# A minibinder along a strand of a Bacteroidaceae integrase

The binder covered an exposed β-strand and neighbouring side chains on a site-specific integrase from Bacteroidaceae. In the 81-residue starting design, the second strand paired with that target strand, while the second helix lay alongside. All structures and outcomes here were computed, and none was measured in an assay.

Target sequence: MFSERKRKGTSLYDVVTYTLPKLHTGKNWYVDFKCYDPLEGSMKRKKFMLDSIAKISERKKRATEIITVTTQRLRNGWNPWAEATTDRQCANFVYVTEIYNKYLEKLTSAKTLKQKTLYDYQSRLNMLLEYNNSRHLPIMYMYQFDQAYISDFLDYILLDRDASARTRNNYRTWLSTFCTWLKEKNISRTTRPIKSAL

Starting binder sequence: MFIFRIRFPDGTVFQVRFNDDFSEEFQEKLEREIEKFFKKLEKKLKKFASSKESPESEQEFLSSEHQRLQQLVEQIFRKNR

Predicted complex (target, then binder):
């Protein structure tokens, strides 16, 4: 059992991969770095152009400022693409399930959801995540969580887990509530990651 | 909150941040598994760095290793629940 602590945050963990910010001098002066973009599923470059600053000494001063601030933010867990993700519907499958779980816990604390229902929904969610991890290619993004995926999961429950038809239908009912919640939160299952230049 | 971070000579950083406190037993499991992943990653990056691979190949490699790290952490959390 985990020890409770006073914590303000939206997720239990973040995985961040980046390259340290670096000054480039030549025809164009800029600072850049790469950071994993969960929407694209790839490393994406961010650039800060310096050409608008006429004096070279001021360009170097600004570059040092950008490198220092950006490095500190990255070390503290900042992901520039995650902030953009919070303004768009979340694309990462696992992060969406974590948001959903926190939402259920809030409803239970507010006594809008019974404790038994919380446990049932959490059990269903854990099975879905276990299924995803058992796949040859686990899905990473919400656009992959489509009707074909859902049908494959229900078949897994019925056939591979050898569950009753009633149990399979209980999972279908829960998935319906989960998909309704996705719609209420404007989490699109049809938006694909888009590669973009900076 | 606690952070596991590995930095490579080329400036690439892999980082896992945990936003909550966990049992000592679970935290030790996280440390062991992440350290094991990082040791394997270090070997792969040394081999990658000794060859002149394209920027696209490097980007694909880093993206794949990020996804593997995220899946590792997810699996540890699922088993602990």
């Amino acid at each position: 059992m985990f020890s409770e602590r006073k914590r303000k945050g939206t997720s239990l963990y973040d995985v961040v991969t980046y390259t340290l910010p670096k000054l480039h001098t030549g025809k164009n002066w800029y600072v850049d770095f790469k950071c994993y973009d969960p929407l694209e599923g790839s490393m994406k470059r961010k650039k800060f152009m310096l050409d608008s600053i006429a004096k070279i000494s001021e360009r170097k001063k600004r570059a040092t400022e950008i490198i220092t601030v950006t490095t500190q933010r990255l070390r503290n867990g900042w992901n520039p693409w995650a902030e953009a993700t919070t303004d768009r519907q979340c694309a990462n499958f696992v992060y969406v399930t974590e948001i959903y779980n926190k939402y259920l816990e809030k409803l239970t604390s507010a006594k809008t959801l019974k404790q038994k229902t919380l446990y049932d929904y959490q059990s269903r969610l854990n099975m879905l995540l276990e299924y995803n991890n058992s796949r040859h290619l686990p899905i990473m993004y919400m656009y992959q969580f489509d009707q074909a995926y859902i049908s494959d999961f229900l078949d897994y429950i019925l056939l591979d887990r050898d569950a009753s038809a009633r149990t399979r239908n209980n999972y279908r009912t829960w998935l319906s509530t989960f998909c309704t919640w996705l719609k209420e939160k404007n989490i699109s299952r049809t938006t694909r990651p888009i590669k973009s230049a900076l | 909150m606690f952070i596991f971070r590995i930095r490579f000579p080329d400036g690439t950083v892999f980082q896992v941040r945990f936003n909550d406190d966990f049992s000592e037993e679970f935290q030790e499991k996280l440390e062991r598994e992440i350290e094991k992943f990082f040791k394997k990653l270090e070997k792969k990056l040394k081999k990658f760095a000794s060859s002149k691979e394209s920027p696209e190949s490097e980007q694909e490699f880093l993206s794949s290793e990020h996804q593997r790290l995220q899946q590792l952490v997810e699996q540890i959390f699922r088993k602990n629940r």

Each round made replacements in the best design so far, and these were carried forward only if predicted binding improved.

## The paired strand and its flanks

Round 1 combined Arg17→Phe, Gln71→Asn and Glu74→Met. Arg17 made a backbone hydrogen bond and a salt bridge with target Asp14, and bonded to the backbone of target Asn76. Gln71 had no steady partner, and Glu74 grazed target Tyr13. The variant was predicted to bind far less tightly than the starting design. It found no reliable placement, plausibly because phenylalanine cannot supply arginine's polar contacts, though the replacements were not separated.

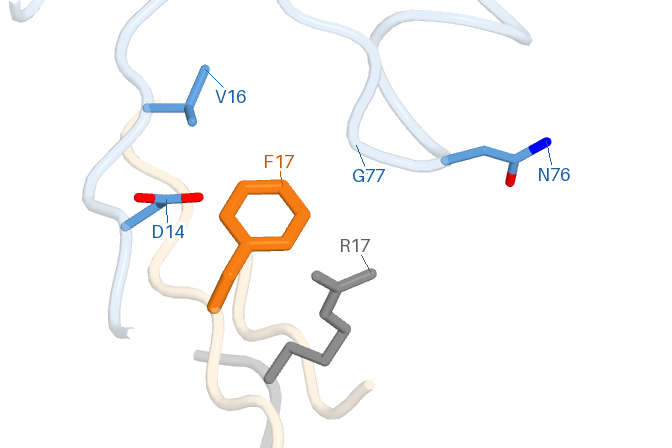
Arg17→Phe beside target Asp14 and Asn76, with the old side chain gray, the new one orange and target residues blue. The close-ups each come from a single predicted structure, whose polar contacts are dashed; the discussion ignores those that don't recur across predictions.

Round 2 brought Met1→Asp, Asn19→Ile and Asp21→Ser. Of these loop residues only Asn19 engaged the target, hydrogen bonding to its Arg7 and Asp14 and the backbone of its Ser11 and Leu12. Predicted binding dropped sharply. The model gave no dependable complex, and the loss of the asparagine amide is a reasonable suspect.

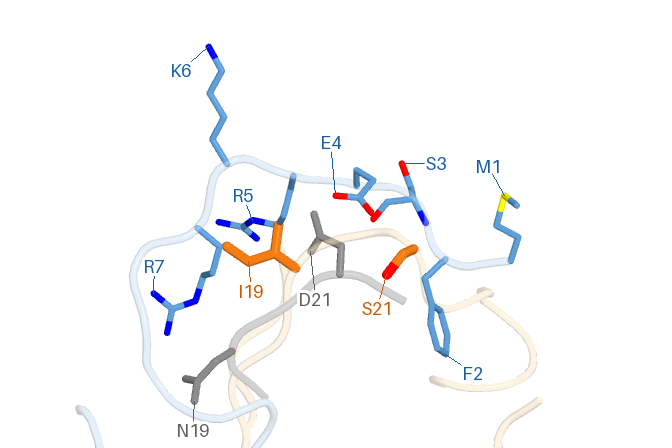
Asn19→Ile and Asp21→Ser, laid onto the earlier pose, near target residues Met1 through Arg7.

Round 3 tried Arg5→Asp, Arg17→Asn and His66→Met. Arg5 lay against target Arg75 despite their like charges and bonded to its backbone, Arg17 held target Asp14, and His66 nestled among target Val15, Val16, Thr17 and Tyr36. Together the replacements greatly weakened modelled binding. No convincing pose emerged, and the loss could not be assigned to any one site.

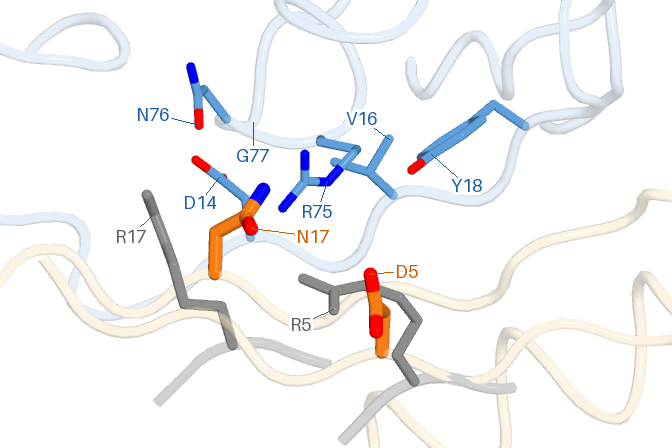
Arg17→Asn and Arg5→Asp with target Asp14, Arg75 and Asn76.

Round 4 made Ser23→Val, Phe26→Met and Ser63→Pro. Only Ser63 had lasting contacts, resting on target Tyr36 and bonding to the backbone of target Met43. The set was predicted to fall far short of the best design so far. Its placement was uncertain; proline, which lacks a backbone NH, may have disrupted the second helix.

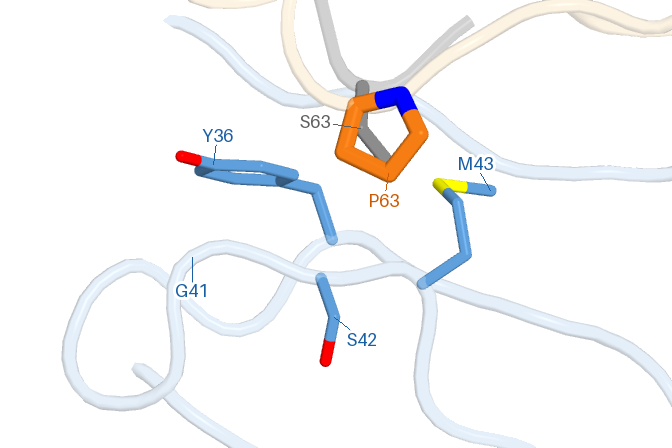
Ser63→Pro beside target Tyr36, Gly41, Ser42 and Met43.

Round 5 tested Gln15→Tyr alone. Gln15 paired with target Val16 through its main chain, leaned on target Arg75 and bonded to the backbone of target Leu74. The replacement was computed to be highly detrimental to binding. The binder no longer docked convincingly, suggesting that a bulky ring could not stand in for the slender amide.

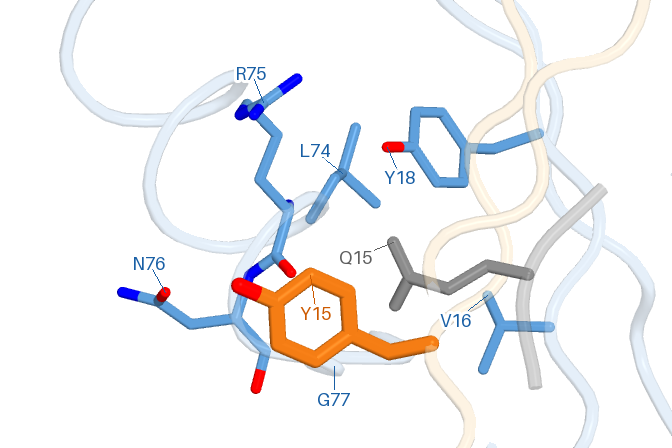
Gln15→Tyr, laid onto the earlier pose, among target Val16, Leu74 and Arg75.

## The helix over target Tyr36 and Met43

Round 6 introduced Gln59→Met, where the glutamine had touched target Met43 and bonded to its backbone. In the prediction, this binder held the target about as well as the best design so far, and it was not kept. The pose shifted, with methionine against target Lys34, Met43 and Lys44. Binder Glu74 gained a hydrogen bond to target Tyr13, while binder Gln15 lost its bond to target Leu74, so gains and losses perhaps cancelled.

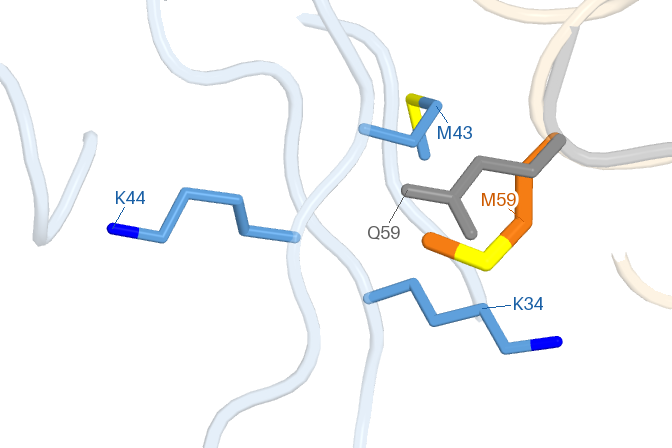
Gln59→Met near target Lys34, Met43 and Lys44, with the old binder laid onto the new pose.

Round 7 joined Gln59→Met with Asp20→Val and Ser63→Ala. Asp20 had only brushed target Leu12, while Gln59 and Ser63 both bonded to the backbone of target Met43. The complex was predicted to be tighter, and this became the best design so far. In a shifted pose, Val20 met target Leu12, Met59 lay on target Lys34 and Met43, and Ala63 fitted against target Tyr36 and Ser42. Nonpolar packing apparently repaid the lost hydrogen bonds. Since Met59 alone had been neutral, the gain probably required at least one of its companions.

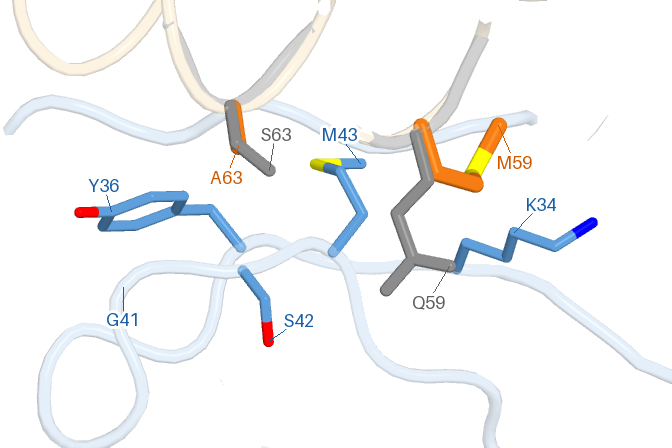
Ser63→Ala and Gln59→Met near target Lys34, Tyr36, Ser42 and Met43, with the old binder laid onto the new pose.

Round 8 made His66→Leu. The histidine sat against target Val15, Val16, Thr17 and Tyr36, and hydrogen bonded to that threonine. Computed binding fell steeply. No trustworthy pose remained, which suggests that this site needed a flat ring or a hydrogen bond, and leucine offers neither.

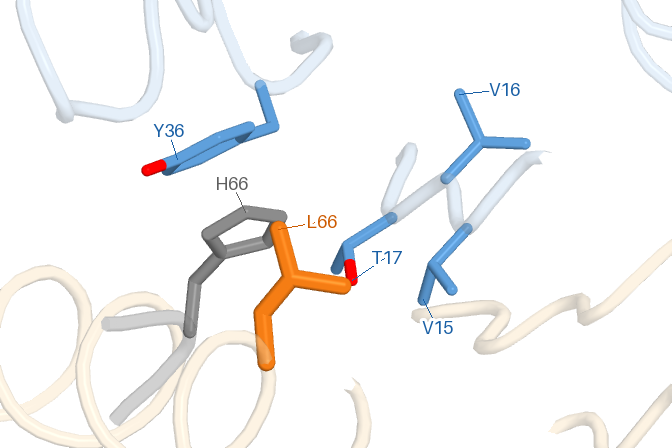
His66→Leu among target Val15, Val16, Thr17 and Tyr36.

## Side chains along the strand pair

Round 9 tried Val13→His. The valine paired with the backbone of target Tyr18 and rested against target Tyr18 and Leu20. The replacement strongly weakened predicted binding. Histidine kept those contacts, but binder Arg7 came away from target Leu20, and binder Arg5 no longer held its charge near target Arg75. A larger, polar ring may suit this hydrophobic spot poorly, although the contacts hardly explain so large a loss.

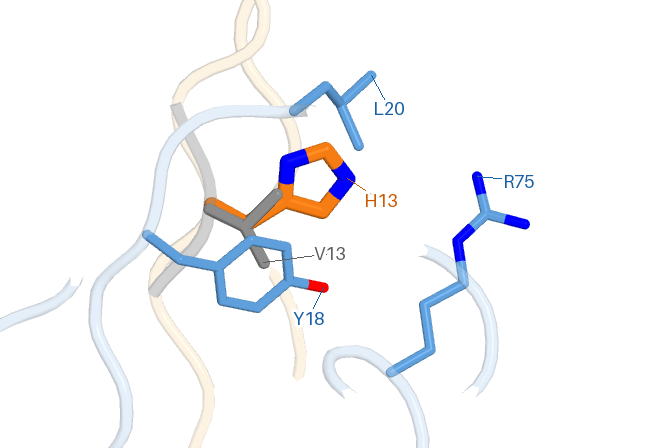
Val13→His near target Tyr18, Leu20 and Arg75, with the old binder laid onto the new pose.

Round 10 combined Phe14→Thr, Arg17→Leu and Ala63→Thr. Phe14 had covered target Thr17, Arg17 had bonded to target Asp14 and Asn76, and Ala63 had touched target Tyr36 and Ser42. The set underperformed the best design so far by a wide predicted margin. As the pose moved, Leu17 kept only the backbone pairing and Thr14 scarcely reached the target. Thr63 bonded to the backbone of target Met43 but left target Tyr36. The lost salt bridge and thinner packing probably both contributed.

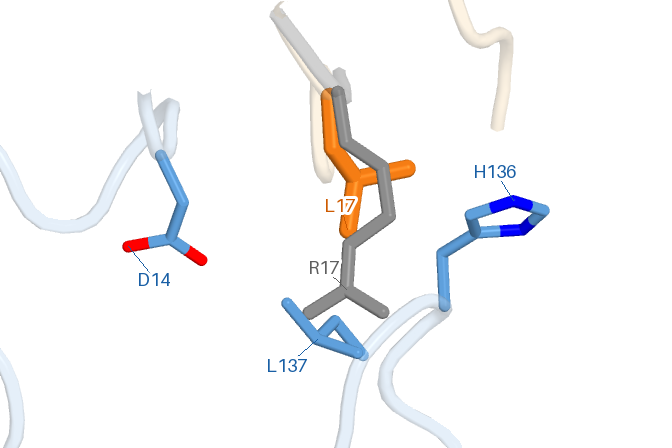
Arg17→Leu near target Asp14, His136 and Leu137, with the old binder laid onto the new pose.

## The C-terminal stretch of the helix

Round 11 made Asn80→Asp at a position with no steady target contact. It was computed to be roughly neutral for binding and was not retained. Asp80 skimmed target His136, binder Gln70 bonded to target Tyr143, and binder Arg78 formed a salt bridge with target Asp152. Binder Phe77, however, left target Leu12 and Tyr13, possibly offsetting those gains.

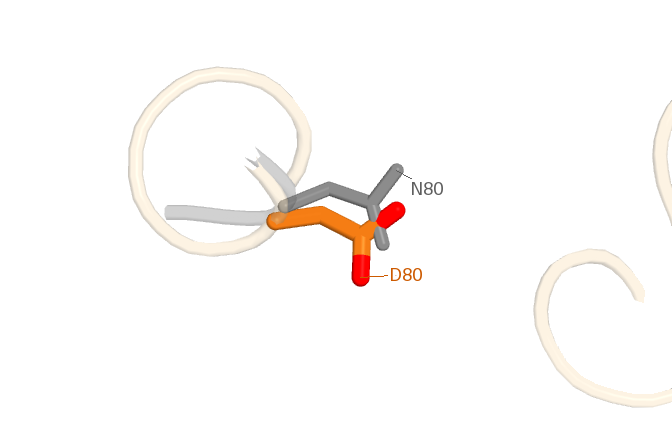
Asn80→Asp, with the old binder laid onto the new pose and no target residue near enough to draw.

Round 12 tested Glu74→Phe, where the glutamate made only glancing contact with target Tyr13. This binder was predicted to hold the target more tightly and became the best design so far. The pose adjusted, and the ring settled on target Val94 and Asn133. Binder Gln67 reached target Leu137, binder Arg17 leaned on target Asn76, and binder Gln70 traded target Val15 for a backbone bond with target Pro138. The aromatic side chain likely buried surface that glutamate had left unused.

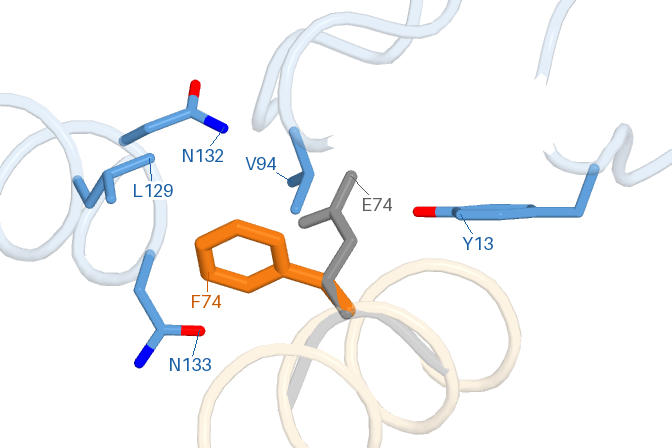
Glu74→Phe near target Tyr13, Val94 and Asn133, with the old binder laid onto the new pose.

Round 13 brought Met1→Gly, Phe14→Met and Phe74→Gln. Met1 had no regular partner, Phe14 lay on target Thr17, and Phe74 on target Val94 and Asn133. Modelled binding dropped. Met14 still touched target Thr17, but Gln74 only grazed target Tyr13 and Met140, and binder Arg7, Gly11 and Val13 all lost target Leu20. Removal of the ring at position 74 is a plausible cause, though it was not isolated.

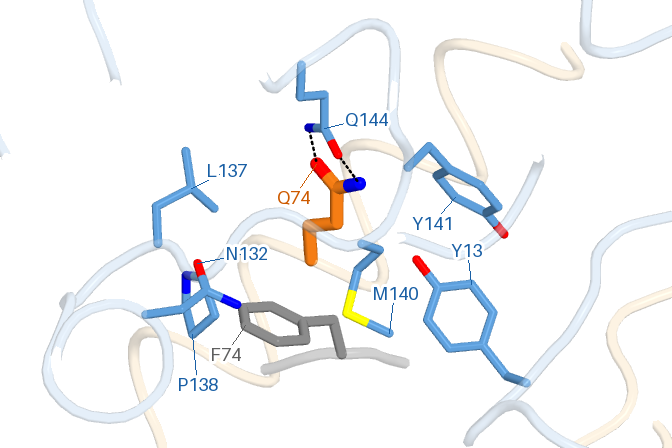
Phe74→Gln with target Tyr13, Pro138 and Met140.

Round 14 combined Val13→His, Gln67→Arg and Gln70→His. Val13 sat on target Tyr18 and Leu20, Gln67 bonded to target Tyr36 and Gly41 and touched target Leu137, and Gln70 engaged target Pro138 and Met140. The replacements greatly weakened predicted binding. Arg67 lost the hydrogen bond to target Tyr36 and the contact with target Leu137, while His70 bonded to target Tyr13 in place of Pro138. Binder Arg7 again left target Leu20. His13 alone had been very costly, so the helix replacements were hard to judge.

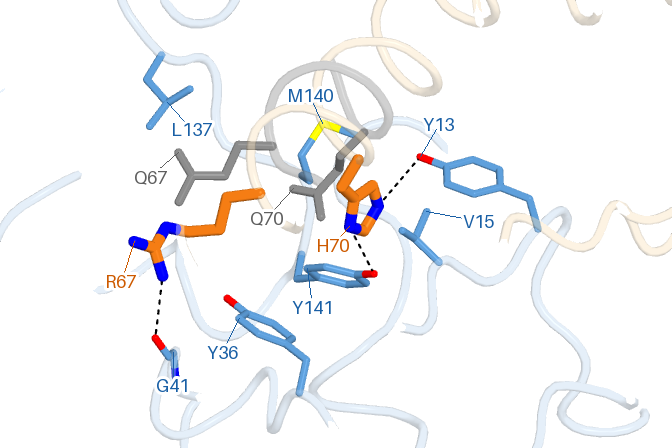
Gln70→His and Gln67→Arg among target Tyr13, Tyr36, Gly41 and Met140.

## The strand beside target Tyr18 and Arg75

Round 15 applied Gln15→Tyr to the updated design, in which Gln15 paired with target Val16 and bonded to the backbones of both target Leu74 and Arg75. The variant was predicted to trail far behind the best design so far. Once more there was no reliable pose, consistent with a need for the amide's hydrogen bonds.

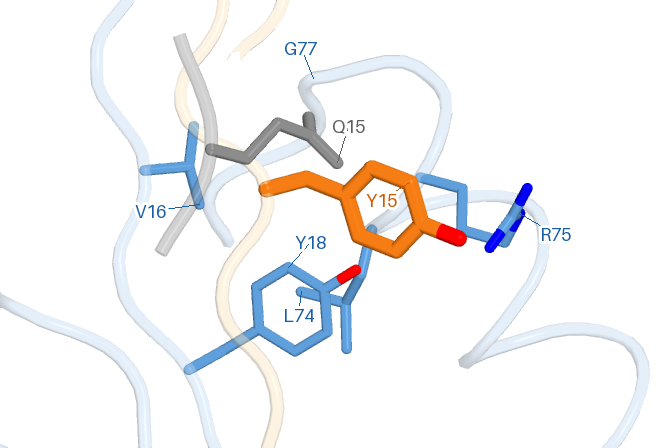
Gln15→Tyr, laid onto the earlier pose, beside target Val16, Tyr18, Leu74 and Arg75.

Round 16 made Val13→His, Gln15→Tyr and Lys40→Glu. Val13 and Gln15 had the partners just described, while Lys40, on the first helix, had no steady one. The combination was computed to be severely detrimental to binding. Both strand residues kept their backbone pairing, but Tyr15 lay on target Val16 and Gly77 without bonding to target Leu74 or Arg75. Binder Arg7 and Arg17 also lost their packing against target Leu20 and Asn76, respectively. Strand pairing alone was apparently insufficient.

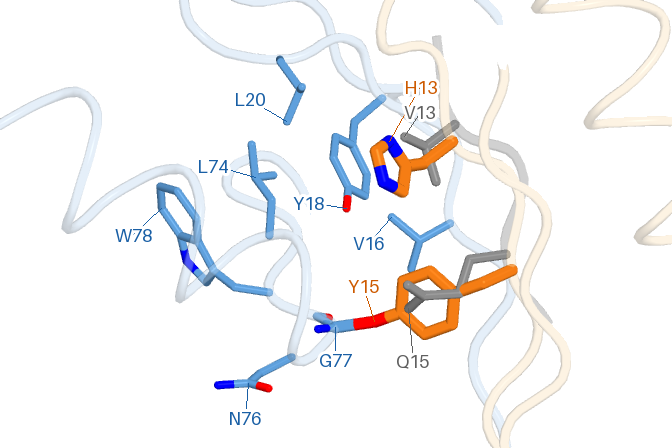
Gln15→Tyr and Val13→His with target Val16, Tyr18, Leu20 and Gly77.

Round 17 tested Val13→His by itself, with the valine still against target Tyr18 and Leu20. This binder was predicted to hold the target much more loosely. Histidine preserved the local contacts, yet binder Arg7 lost target Leu20, as in every His13 variant. That pattern hints at crowding without establishing it.

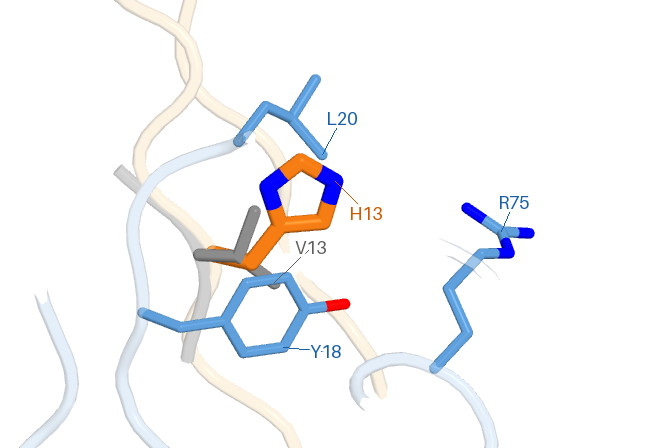
Val13→His beside target Tyr18, Leu20 and Arg75.

## The whole interface

The best design overall came from round 12 and carried Asp20→Val, Gln59→Met, Ser63→Ala and Glu74→Phe. It was predicted to bind better than the start, with moderate confidence in the modelled interface.

Final binder sequence: MFIFRIRFPDGTVFQVRFNVDFSEEFQEKLEREIEKFFKKLEKKLKKFASSKESPESEMEFLASEHQRLQQLVFQIFRKNR

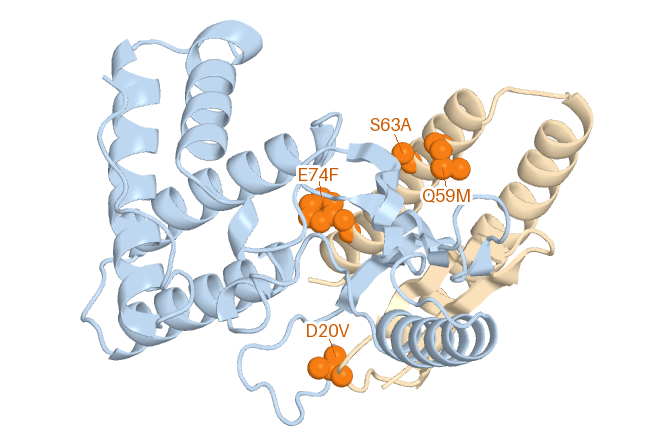
The final complex, with the target pale blue, the binder pale orange and side chains that differ from the start as orange spheres.

The predictions favor a binder whose strand pairs with the target from its Asp14 to its Leu20. On the binder, that means a compact hydrophobic Val13, a Gln15 amide that reaches the target backbone and, on evidence only from combined replacements, a positive Arg17 and a polar Asn19. Along the helix they favor a hydrogen-bonding His66 ring against target Thr17 and an aromatic Phe74 against target Val94 and Asn133. The binder's nonpolar Val20, Met59 and small Ala63 are favored as a group. The predictions argue against histidine at binder position 13, tyrosine at 15 and leucine at 66, and less directly against proline at 63 or giving up the salt bridge at 17.